The starting design is a nanobody of 121 residues, modelled on the surface of a bacterial valyl-tRNA synthetase, the enzyme that attaches valine to its matching tRNA. The target sequence, which may be one domain of the enzyme, comes from Bacteroidia. Nothing described here has been made or tested in a laboratory: the structures are computed, and so is every effect on binding.

Target: MIKHIVMFKLIDFPSAEEKLAKMQEIKERLEALKEKIDYLRAIRVDFNVNPVESWDLILTTELDSLEDVARYAAHPDHVAVSKEVIAAVKADRACVDYSF

Starting nanobody: QVQLVESGGGLVQAGGSLRLSCAASGYTDRISSSGWFRQAPGKEREGVAAMNNESGYTLYADSVKGRFTISRDKGKNTVYLQMDSLKPEDTATYYCAAILGGGGSPSSRHWGQGTQVTVSS

This is the structural model for those sequences.
Amino acid sequence: MIKHIVMFKLIDFPSAEEKLAKMQEIKERLEALKEKIDYLRAIRVDFNVNPVESWDLILTTELDSLEDVARYAAHPDHVAVSKEVIAAVKADRACVDYSF
Amino acid sequence: QVQLVESGGGLVQAGGSLRLSCAASGYTDRISSSGWFRQAPGKEREGVAAMNNESGYTLYADSVKGRFTISRDKGKNTVYLQMDSLKPEDTATYYCAAILGGGGSPSSRHWGQGTQVTVSS
């Protein structure tokens, strides 16, 4: 099985409240993919709580194979979340995939 | 390292306009986001406007929506804040900010030294 880990750093927001609201929207939209993508075994989004670290949120997914990671990445519902919500506010992205 | 230098501040009457500039040098291709913050005496620094440099997506504080506009001249590595219909409550030191992308970087945000804007009633 594959653990697919993505971290996002967001752009600046006028307030911490607006930033948290956007992070919550990203979490809800991504986690909703669990019900739409039948080969997606697990998905969760967590928020950074350590103010000395610069990454804002982490996406953790579980898939059976790297082929399924590619299918997930190209899935229309995932693409919609990525393009419509995340791309506008994303400042940086990092990713690691490991087997378990 | 990236260096940010603000200019264009000054004294202006209420209802007037100013345009702030932020010139960037060093590692400018890695700047993924640009923004403007301000700090009035006795207050915490607050966000005013931000921009995703790749997409052009912009965000504004509610207090400045419709009056302030962030823009970028990629060729000059310069970000602007056009400030129209200025009010006395806009009086502050204005700071330019940049976020570097491209992974590997431990630092998230870089600041300029600030430029003073004073709006008289």

Residues are numbered sequentially along each chain. In the starting model, the nanobody sits across a strand and its neighboring loop (Lys9 to Pro14), the end of a helix (Ala87 to Val89), and the stretch from Lys90 to Asp92. Its Ser33, Asn52, Leu59 and Ile99 all pack on target Ile11. The Asn52 side chain also hydrogen-bonds to the backbone of target Ala87, Ala88 and Lys90, while binder Arg109 forms a salt bridge with target Asp12. Binder Tyr57 lies on Ala88 and Val89, and Gly102 and Gly103 in the third loop (CDR3) hydrogen-bond through their backbones to Asp92.

What happens when two neighboring glycines in CDR3 gain side chains? The first mutant carries G101V and G102Y. Gly101 only grazes target Ala91 and Asp92, while Gly102 makes its backbone hydrogen bond to Asp92. Computed binding stays about level, and the incumbent keeps its place. Val101 now packs on Asp92, and Tyr102 keeps the backbone bond. A neutral valine probably gains little beside an acidic residue.

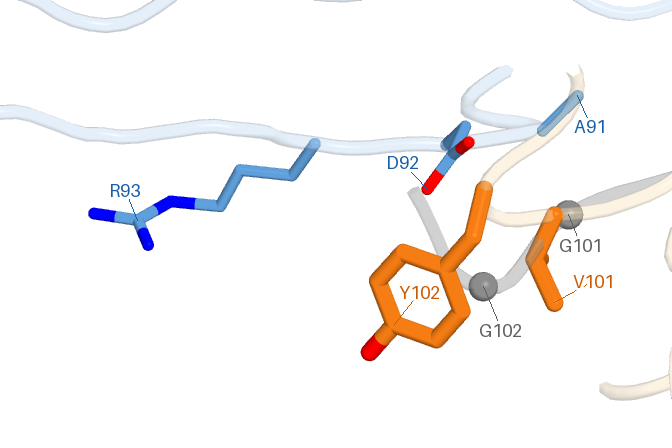
Close-up of G101V and G102Y, with the old side chains gray, the new ones orange and target residues Ala91, Asp92 and Arg93 blue. Each close-up shows one of several predicted models, with close polar atoms joined by dashes; the text goes by what most predictions agree on, which may be fewer bonds.

How does the site respond to changes in all three loops at once? This mutant combines S32G, S33T, Y57K and S105D. The Ser32 side chain hydrogen-bonds to the backbone of target Ala91, Ser33 packs on Ile11, Tyr57 covers Ala88 and Val89, and Ser105 has no steady contact. The mutant is predicted to bind far worse, so none of its mutations is kept. The model gives no trustworthy placement, so there are no new contacts to read. Losing the aromatic ring at 57 may contribute, but the four mutations cannot be separated.

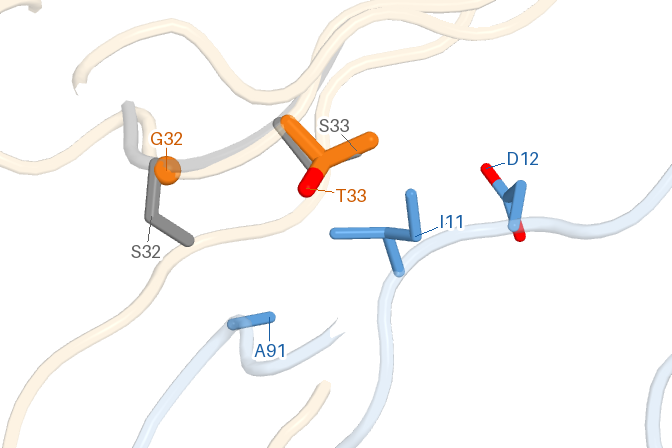
Close-up of S33T and S32G, laid onto the earlier design's pose, with target residues Ile11, Asp12 and Ala91.

Does a single methylene group matter at position 99? I99V trims the CDR3 isoleucine that packs on target Ile11. The mutant is expected to be a weaker binder, by a plain margin, and the incumbent stays. Its pose is not reliable enough to show what Val99 touches. The likely reason is size: valine is shorter and offers less greasy surface to Ile11.

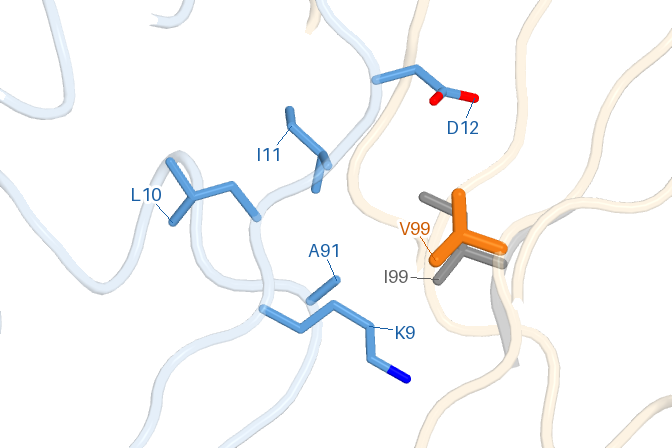
Close-up of I99V, with target residues Lys9, Leu10, Ile11, Asp12 and Ala91.

What if serine becomes asparagine in CDR2 while a CDR3 glycine becomes valine? The mutations are S55N and G103V. Ser55 makes only light contact with target Ala88, and Gly103 hydrogen-bonds through its backbone to Asp92. This mutant is a better predicted binder and becomes the incumbent, with both mutations carried forward. The Asn55 side chain now hydrogen-bonds to the backbone of Ala87, whereas Val103 has no steady contact. The longer polar side chain at 55 may be what helps, though the pair was never split.

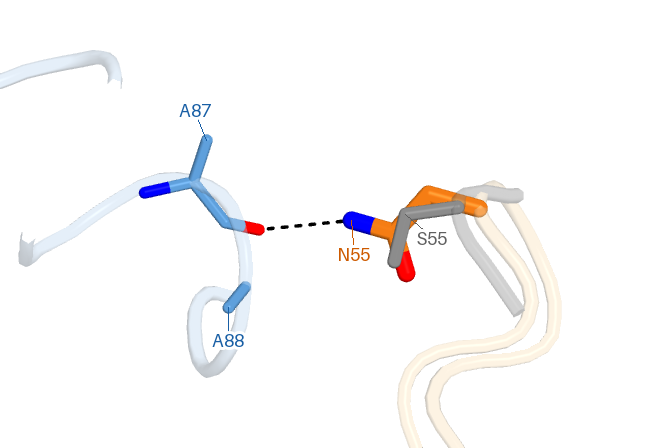
Close-up of S55N, with target residues Ala87 and Ala88.

Is there room for a large aromatic residue beside Ile11? S33Y replaces the small serine packed there, and S108Q comes with it, at a CDR3 position that only skims target Ser54. Computed binding goes down sharply, and the incumbent is unchanged. No dependable pose emerges, so the new contacts are unknown. Tyrosine's bulk at 33 is a plausible cause, but S108Q could share the blame.

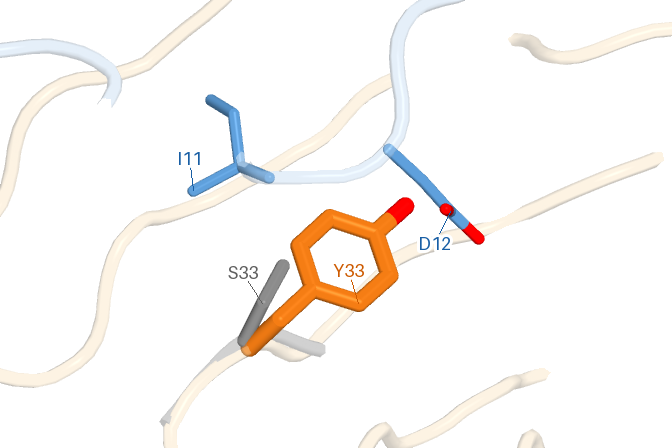
Close-up of S33Y, with target residues Ile11 and Asp12.

Can the greasy and aromatic residues around the site be reshuffled? Here Y57L, I99Y, G102H and S107Y arrive together. Tyr57 packs on target Ala88 and Val89, Ile99 on Ile11 and Asp12, Gly102 holds its backbone bond to Asp92, and Ser107 lightly touches Ser54. The combination is predicted to be very harmful, and the incumbent stands. Again the model cannot settle the binder with confidence. The swap removes the ring at 57 and puts a bulkier one at 99, either of which could hurt.

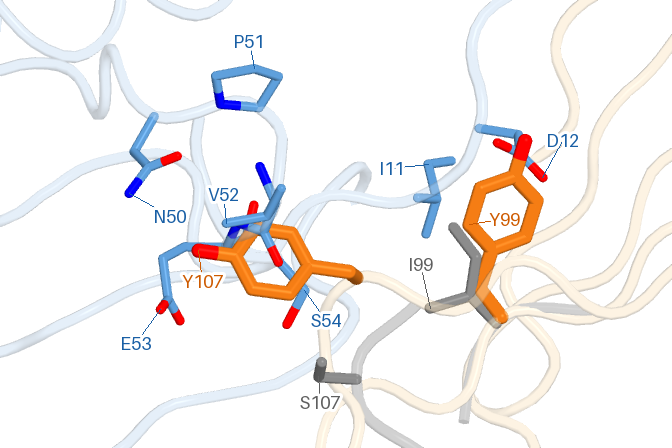
Close-up of I99Y and S107Y, laid onto the earlier design's pose, with target residues Ile11, Asp12 and Asn50 to Ser54.

What does a positive charge do at position 101? G101K is the only mutation here, at a glycine that barely meets target Asp92. The mutant is predicted to bind far better and takes over as the incumbent. Lys101 now packs on Asp92. Opposite charges offer a simple explanation, and one that fits the flat result with neutral valine at the same position.

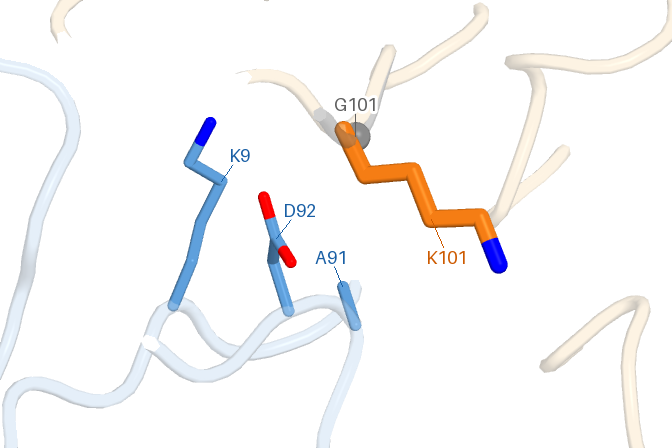
Close-up of G101K, with target residues Lys9, Ala91 and Asp92.

How do four modest changes add up? The next mutant has S32G, Y57F, L100M and G104S. Ser32 hydrogen-bonds to the backbone of target Ala91 and packs on it, Tyr57 packs on Ala88 and Val89, Leu100 makes a backbone hydrogen bond to Lys9, and Gly104 touches nothing steadily. Together they make a better predicted binder, and all four are carried into the new incumbent. Gly32 keeps only faint contact, Phe57 reaches Ile11 as well as Ala88 and Val89, Met100 retains its backbone bond, and Ser104 gains a hydrogen bond with Trp55. That new polar contact may help, but the credit cannot be divided.

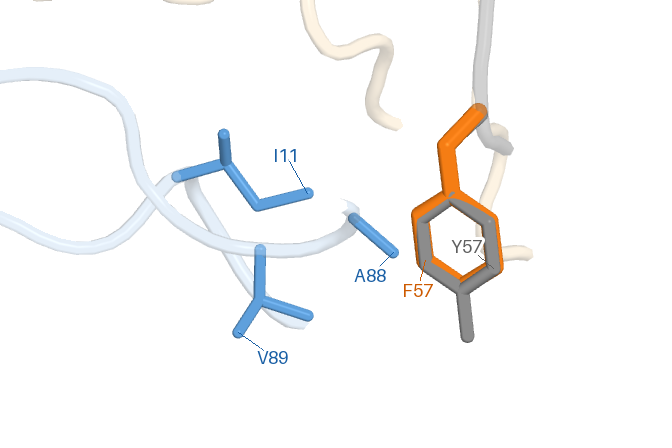
Close-up of Y57F, with target residues Ile11, Ala88 and Val89.

Does Ser105 need its side chain? In the incumbent that side chain hydrogen-bonds to the backbone of target Val52, while the residue's own backbone bonds to Ser54. S105G removes the side chain. Computed binding goes up, and glycine joins the incumbent. Gly105 keeps the backbone bond to Ser54 but gives up the one to Val52. The contacts alone do not explain the gain.

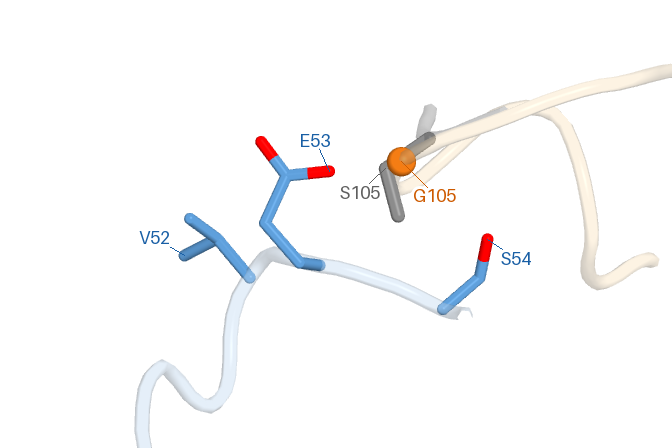
Close-up of S105G, with target residues Val52, Glu53 and Ser54.

Would a tyrosine serve at position 55? N55Y replaces the asparagine whose side chain hydrogen-bonds to the backbone of target Ala87, and P106I changes a proline that brushes Val52. The pair is expected to be a much weaker binder, and neither mutation is kept. Tyr55 packs on Ala87 without the hydrogen bond, and Ile106 still only brushes Val52. Elsewhere, Ser33 loses its hydrogen bond to the backbone of Asp12, and Gly47 its backbone pairing with Pro14. Tyrosine's size may disturb the fit, although P106I is not ruled out.

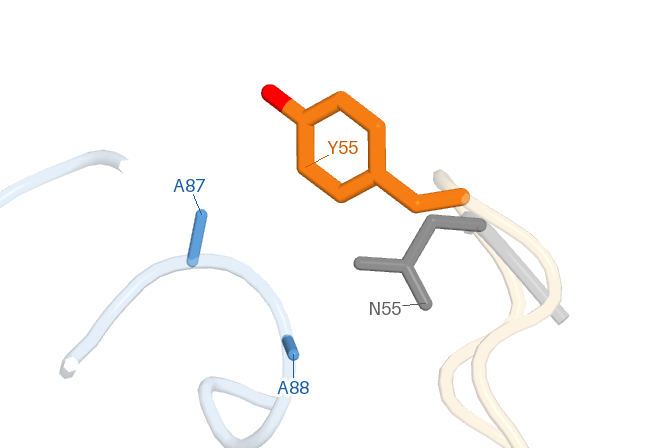
Close-up of N55Y, with target residues Ala87 and Ala88.

Can Ala50 be swapped for something that reaches further? A50Y, made alone, replaces a small residue packed on target Asp12. The mutant is predicted to bind far worse, leaving the incumbent as it was. Yet Tyr50 touches more than alanine did: it packs on Asp12, Phe13 and Pro14 and hydrogen-bonds to the backbone of Phe13. The cost shows up around it, where Ser33 and Gly47 lose their bonds to Asp12 and Pro14, and Ile99 no longer packs on Asp12. The ring is probably too big for this spot.

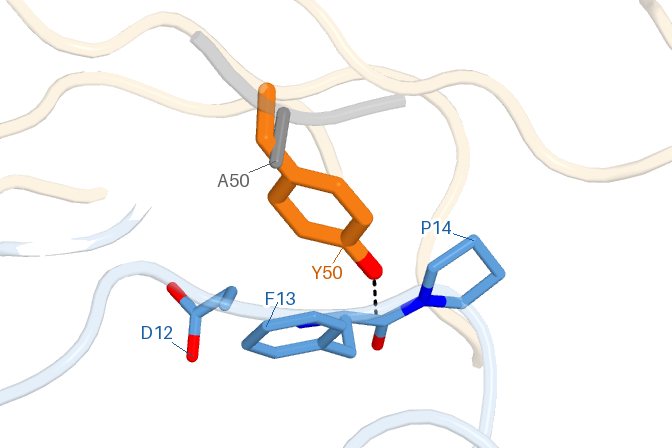
Close-up of A50Y, with target residues Asp12, Phe13 and Pro14.

How interchangeable are similar side chains across the interface? This mutant has L59M, K101H, G105R and R109K. Leu59 packs on target Phe13 and Pro14, Lys101 on Asp92, Gly105 bonds through its backbone to Ser54, and Arg109 forms the salt bridge with Asp12. Computed binding falls steeply, and the incumbent remains. Met59 and Lys109 keep their predecessors' contacts, and His101 even adds a hydrogen bond to the backbone of Ala91. Arg105, however, has no steady contact, and Ser104 loses Trp55. Bulky arginine in place of glycine is a reasonable suspect, not a proven one.

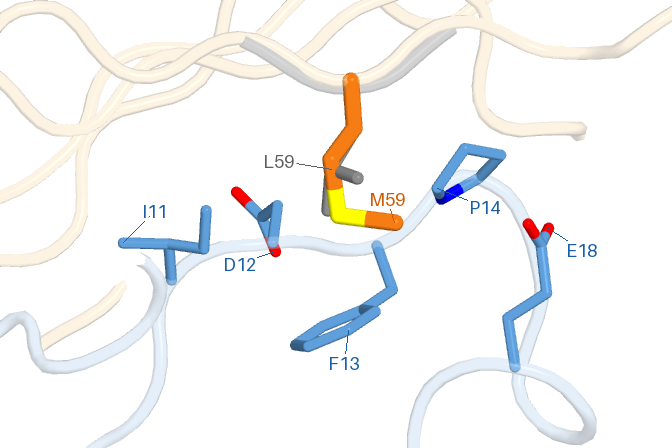
Close-up of L59M, with target residues Ile11, Asp12, Phe13, Pro14 and Glu18.

Does the hydroxyl group matter at position 57? F57Y puts the original tyrosine back where phenylalanine packs on target Ile11, Ala88 and Val89. The change is predicted to be harmless, with no real gain or loss, so the incumbent keeps Phe57. Tyr57 packs on the same three residues. The shared aromatic ring probably does most of the work.

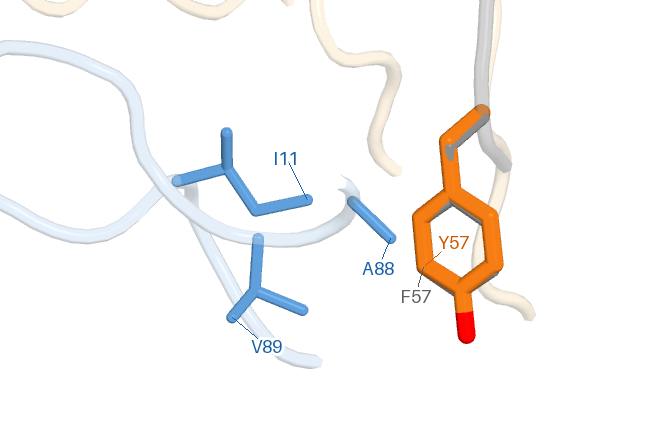
Close-up of F57Y, with target residues Ile11, Ala88 and Val89.

What do a negative charge and a larger polar residue do in CDR1? The mutations are G32E and S33N. Gly32 grazes target Ile11 and Ala91, while Ser33 packs on Ile11 and hydrogen-bonds through its side chain to the backbone of Asp12. This is a much poorer predicted binder, and the incumbent holds. The model finds no convincing pose. Both new side chains are larger than the old ones, which may be too much for a close fit.

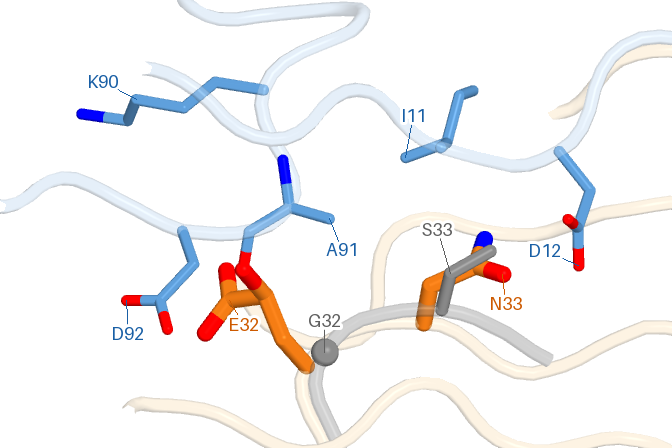
Close-up of S33N and G32E, with target residues Ile11, Asp12, Lys90, Ala91 and Asp92.

Will a smaller, more polar ring do at position 57? F57H replaces the phenylalanine that packs on target Ile11, Ala88 and Val89. Computed binding hardly moves, and the incumbent is retained. His57 packs only on Ala88, while Leu59 picks up contact with Ile11. Histidine is still aromatic, which may be why the change is tolerated.

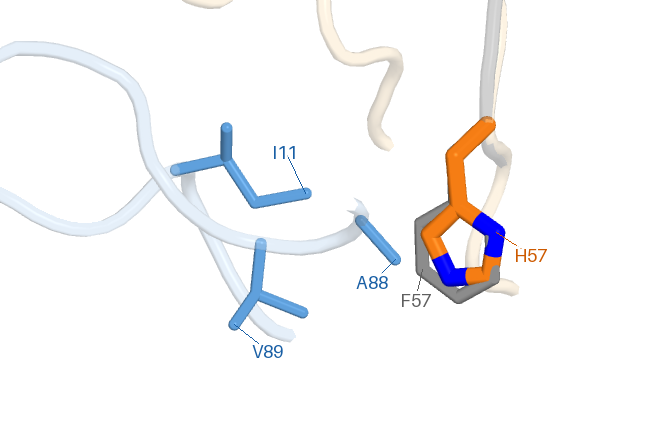
Close-up of F57H, with target residues Ile11, Ala88 and Val89.

Does a hydroxyl group add anything at position 103? V103T changes a residue whose backbone now hydrogen-bonds to target Lys9. The mutant is predicted to bind about as well as the incumbent, which stays in place. Thr103 keeps the backbone bond and adds a side-chain hydrogen bond to Lys9, and Ser108 gains one to Ser54. Why these extra bonds bring no predicted benefit is not clear from the contacts.

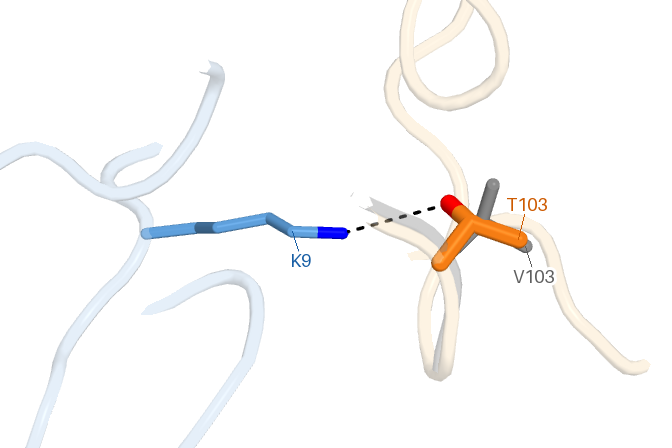
Close-up of V103T, with target residue Lys9.

Could a salt bridge to Lys9 replace greasy packing? I99E trades away the isoleucine packed on target Ile11 and Asp12, and R109K accompanies it at the salt bridge with Asp12. The mutant is predicted to bind worse, so neither mutation is adopted. Glu99 does form a salt bridge with Lys9, and Lys109 preserves the one with Asp12. But Ser33 and Gly47 lose their bonds to Asp12 and Pro14. A charged side chain is probably a poor substitute for isoleucine beside Ile11.

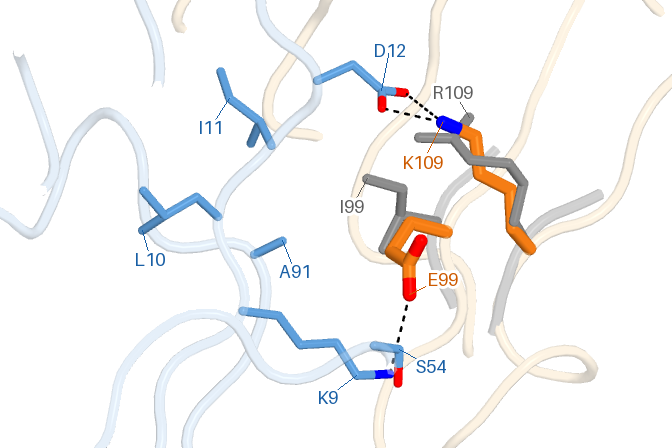
Close-up of I99E and R109K, with target residues Lys9, Leu10, Ile11, Asp12, Ser54 and Ala91.

And what if larger residues go in at four positions together? The mutations are S33F, N52F, G105R and S108Y. Ser33 contacts target Ile11 and the backbone of Asp12; Asn52 packs on Ile11 and hydrogen-bonds to the backbone of Ala87, Ala88 and Lys90; Gly105 bonds to Ser54 through its backbone; and Ser108 hydrogen-bonds with Lys9. The combination is predicted to be severely harmful, and the incumbent is kept. No reliable pose is available. Phenylalanine cannot make asparagine's side-chain hydrogen bonds, a likely part of the loss, though the other three changes may matter too.

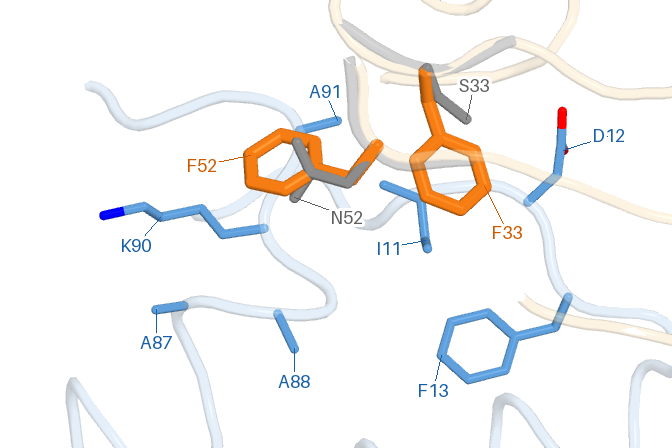
Close-up of N52F and S33F, laid onto the earlier design's pose, with target residues Ile11, Asp12, Phe13, Ala87, Ala88, Lys90 and Ala91.

The incumbent is now the overall best. It differs from the starting nanobody by S32G, S55N, Y57F, L100M, G101K, G103V, G104S and S105G, and it is predicted to bind far better, with a confidently modelled interface.

Best design: QVQLVESGGGLVQAGGSLRLSCAASGYTDRIGSSGWFRQAPGKEREGVAAMNNENGFTLYADSVKGRFTISRDKGKNTVYLQMDSLKPEDTATYYCAAIMKGVSGPSSRHWGQGTQVTVSS

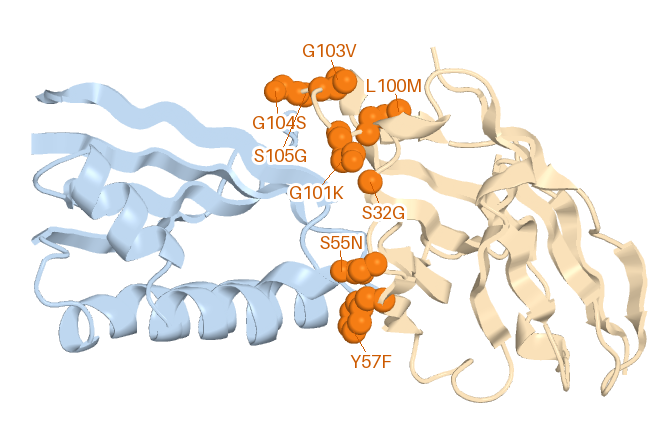
The whole final complex, with the target pale blue, the binder pale orange, and the side chains that differ from the start shown as orange spheres.

What, then, does this target want from a binder? The predictions favor a greasy center around target Ile11, with isoleucine at binder position 99. Valine alone is predicted to be worse there, and tyrosine and glutamate also fare badly, though in company. Position 57 favors an aromatic ring: tyrosine, phenylalanine and histidine score alike, while leucine and lysine appear only in failed combinations.

Close by, small residues look safest. Ala50 should stay small, since tyrosine alone is predicted to be very costly. Ser33 is best left alone, as every replacement is larger and belongs to a mutant that does far worse, though never by itself.

Around the rim, charge and hydrogen bonding matter. Lysine at 101, facing target Asp92, has the clearest support of any change. A positive residue at 109 keeps the salt bridge with Asp12, whether arginine or lysine, but lysine was only seen in weaker combinations. Asparagine at 52 and 55 can hydrogen-bond to the exposed backbone at the helix end, and bulky aromatic replacements there look risky. At 105, glycine is favored over serine, and arginine and aspartate occur only in mutants that fail. Above all, the predictions warn against counting contacts: a new side chain can touch more of the target and still be expected to bind worse if it disturbs the neighbors that already fit.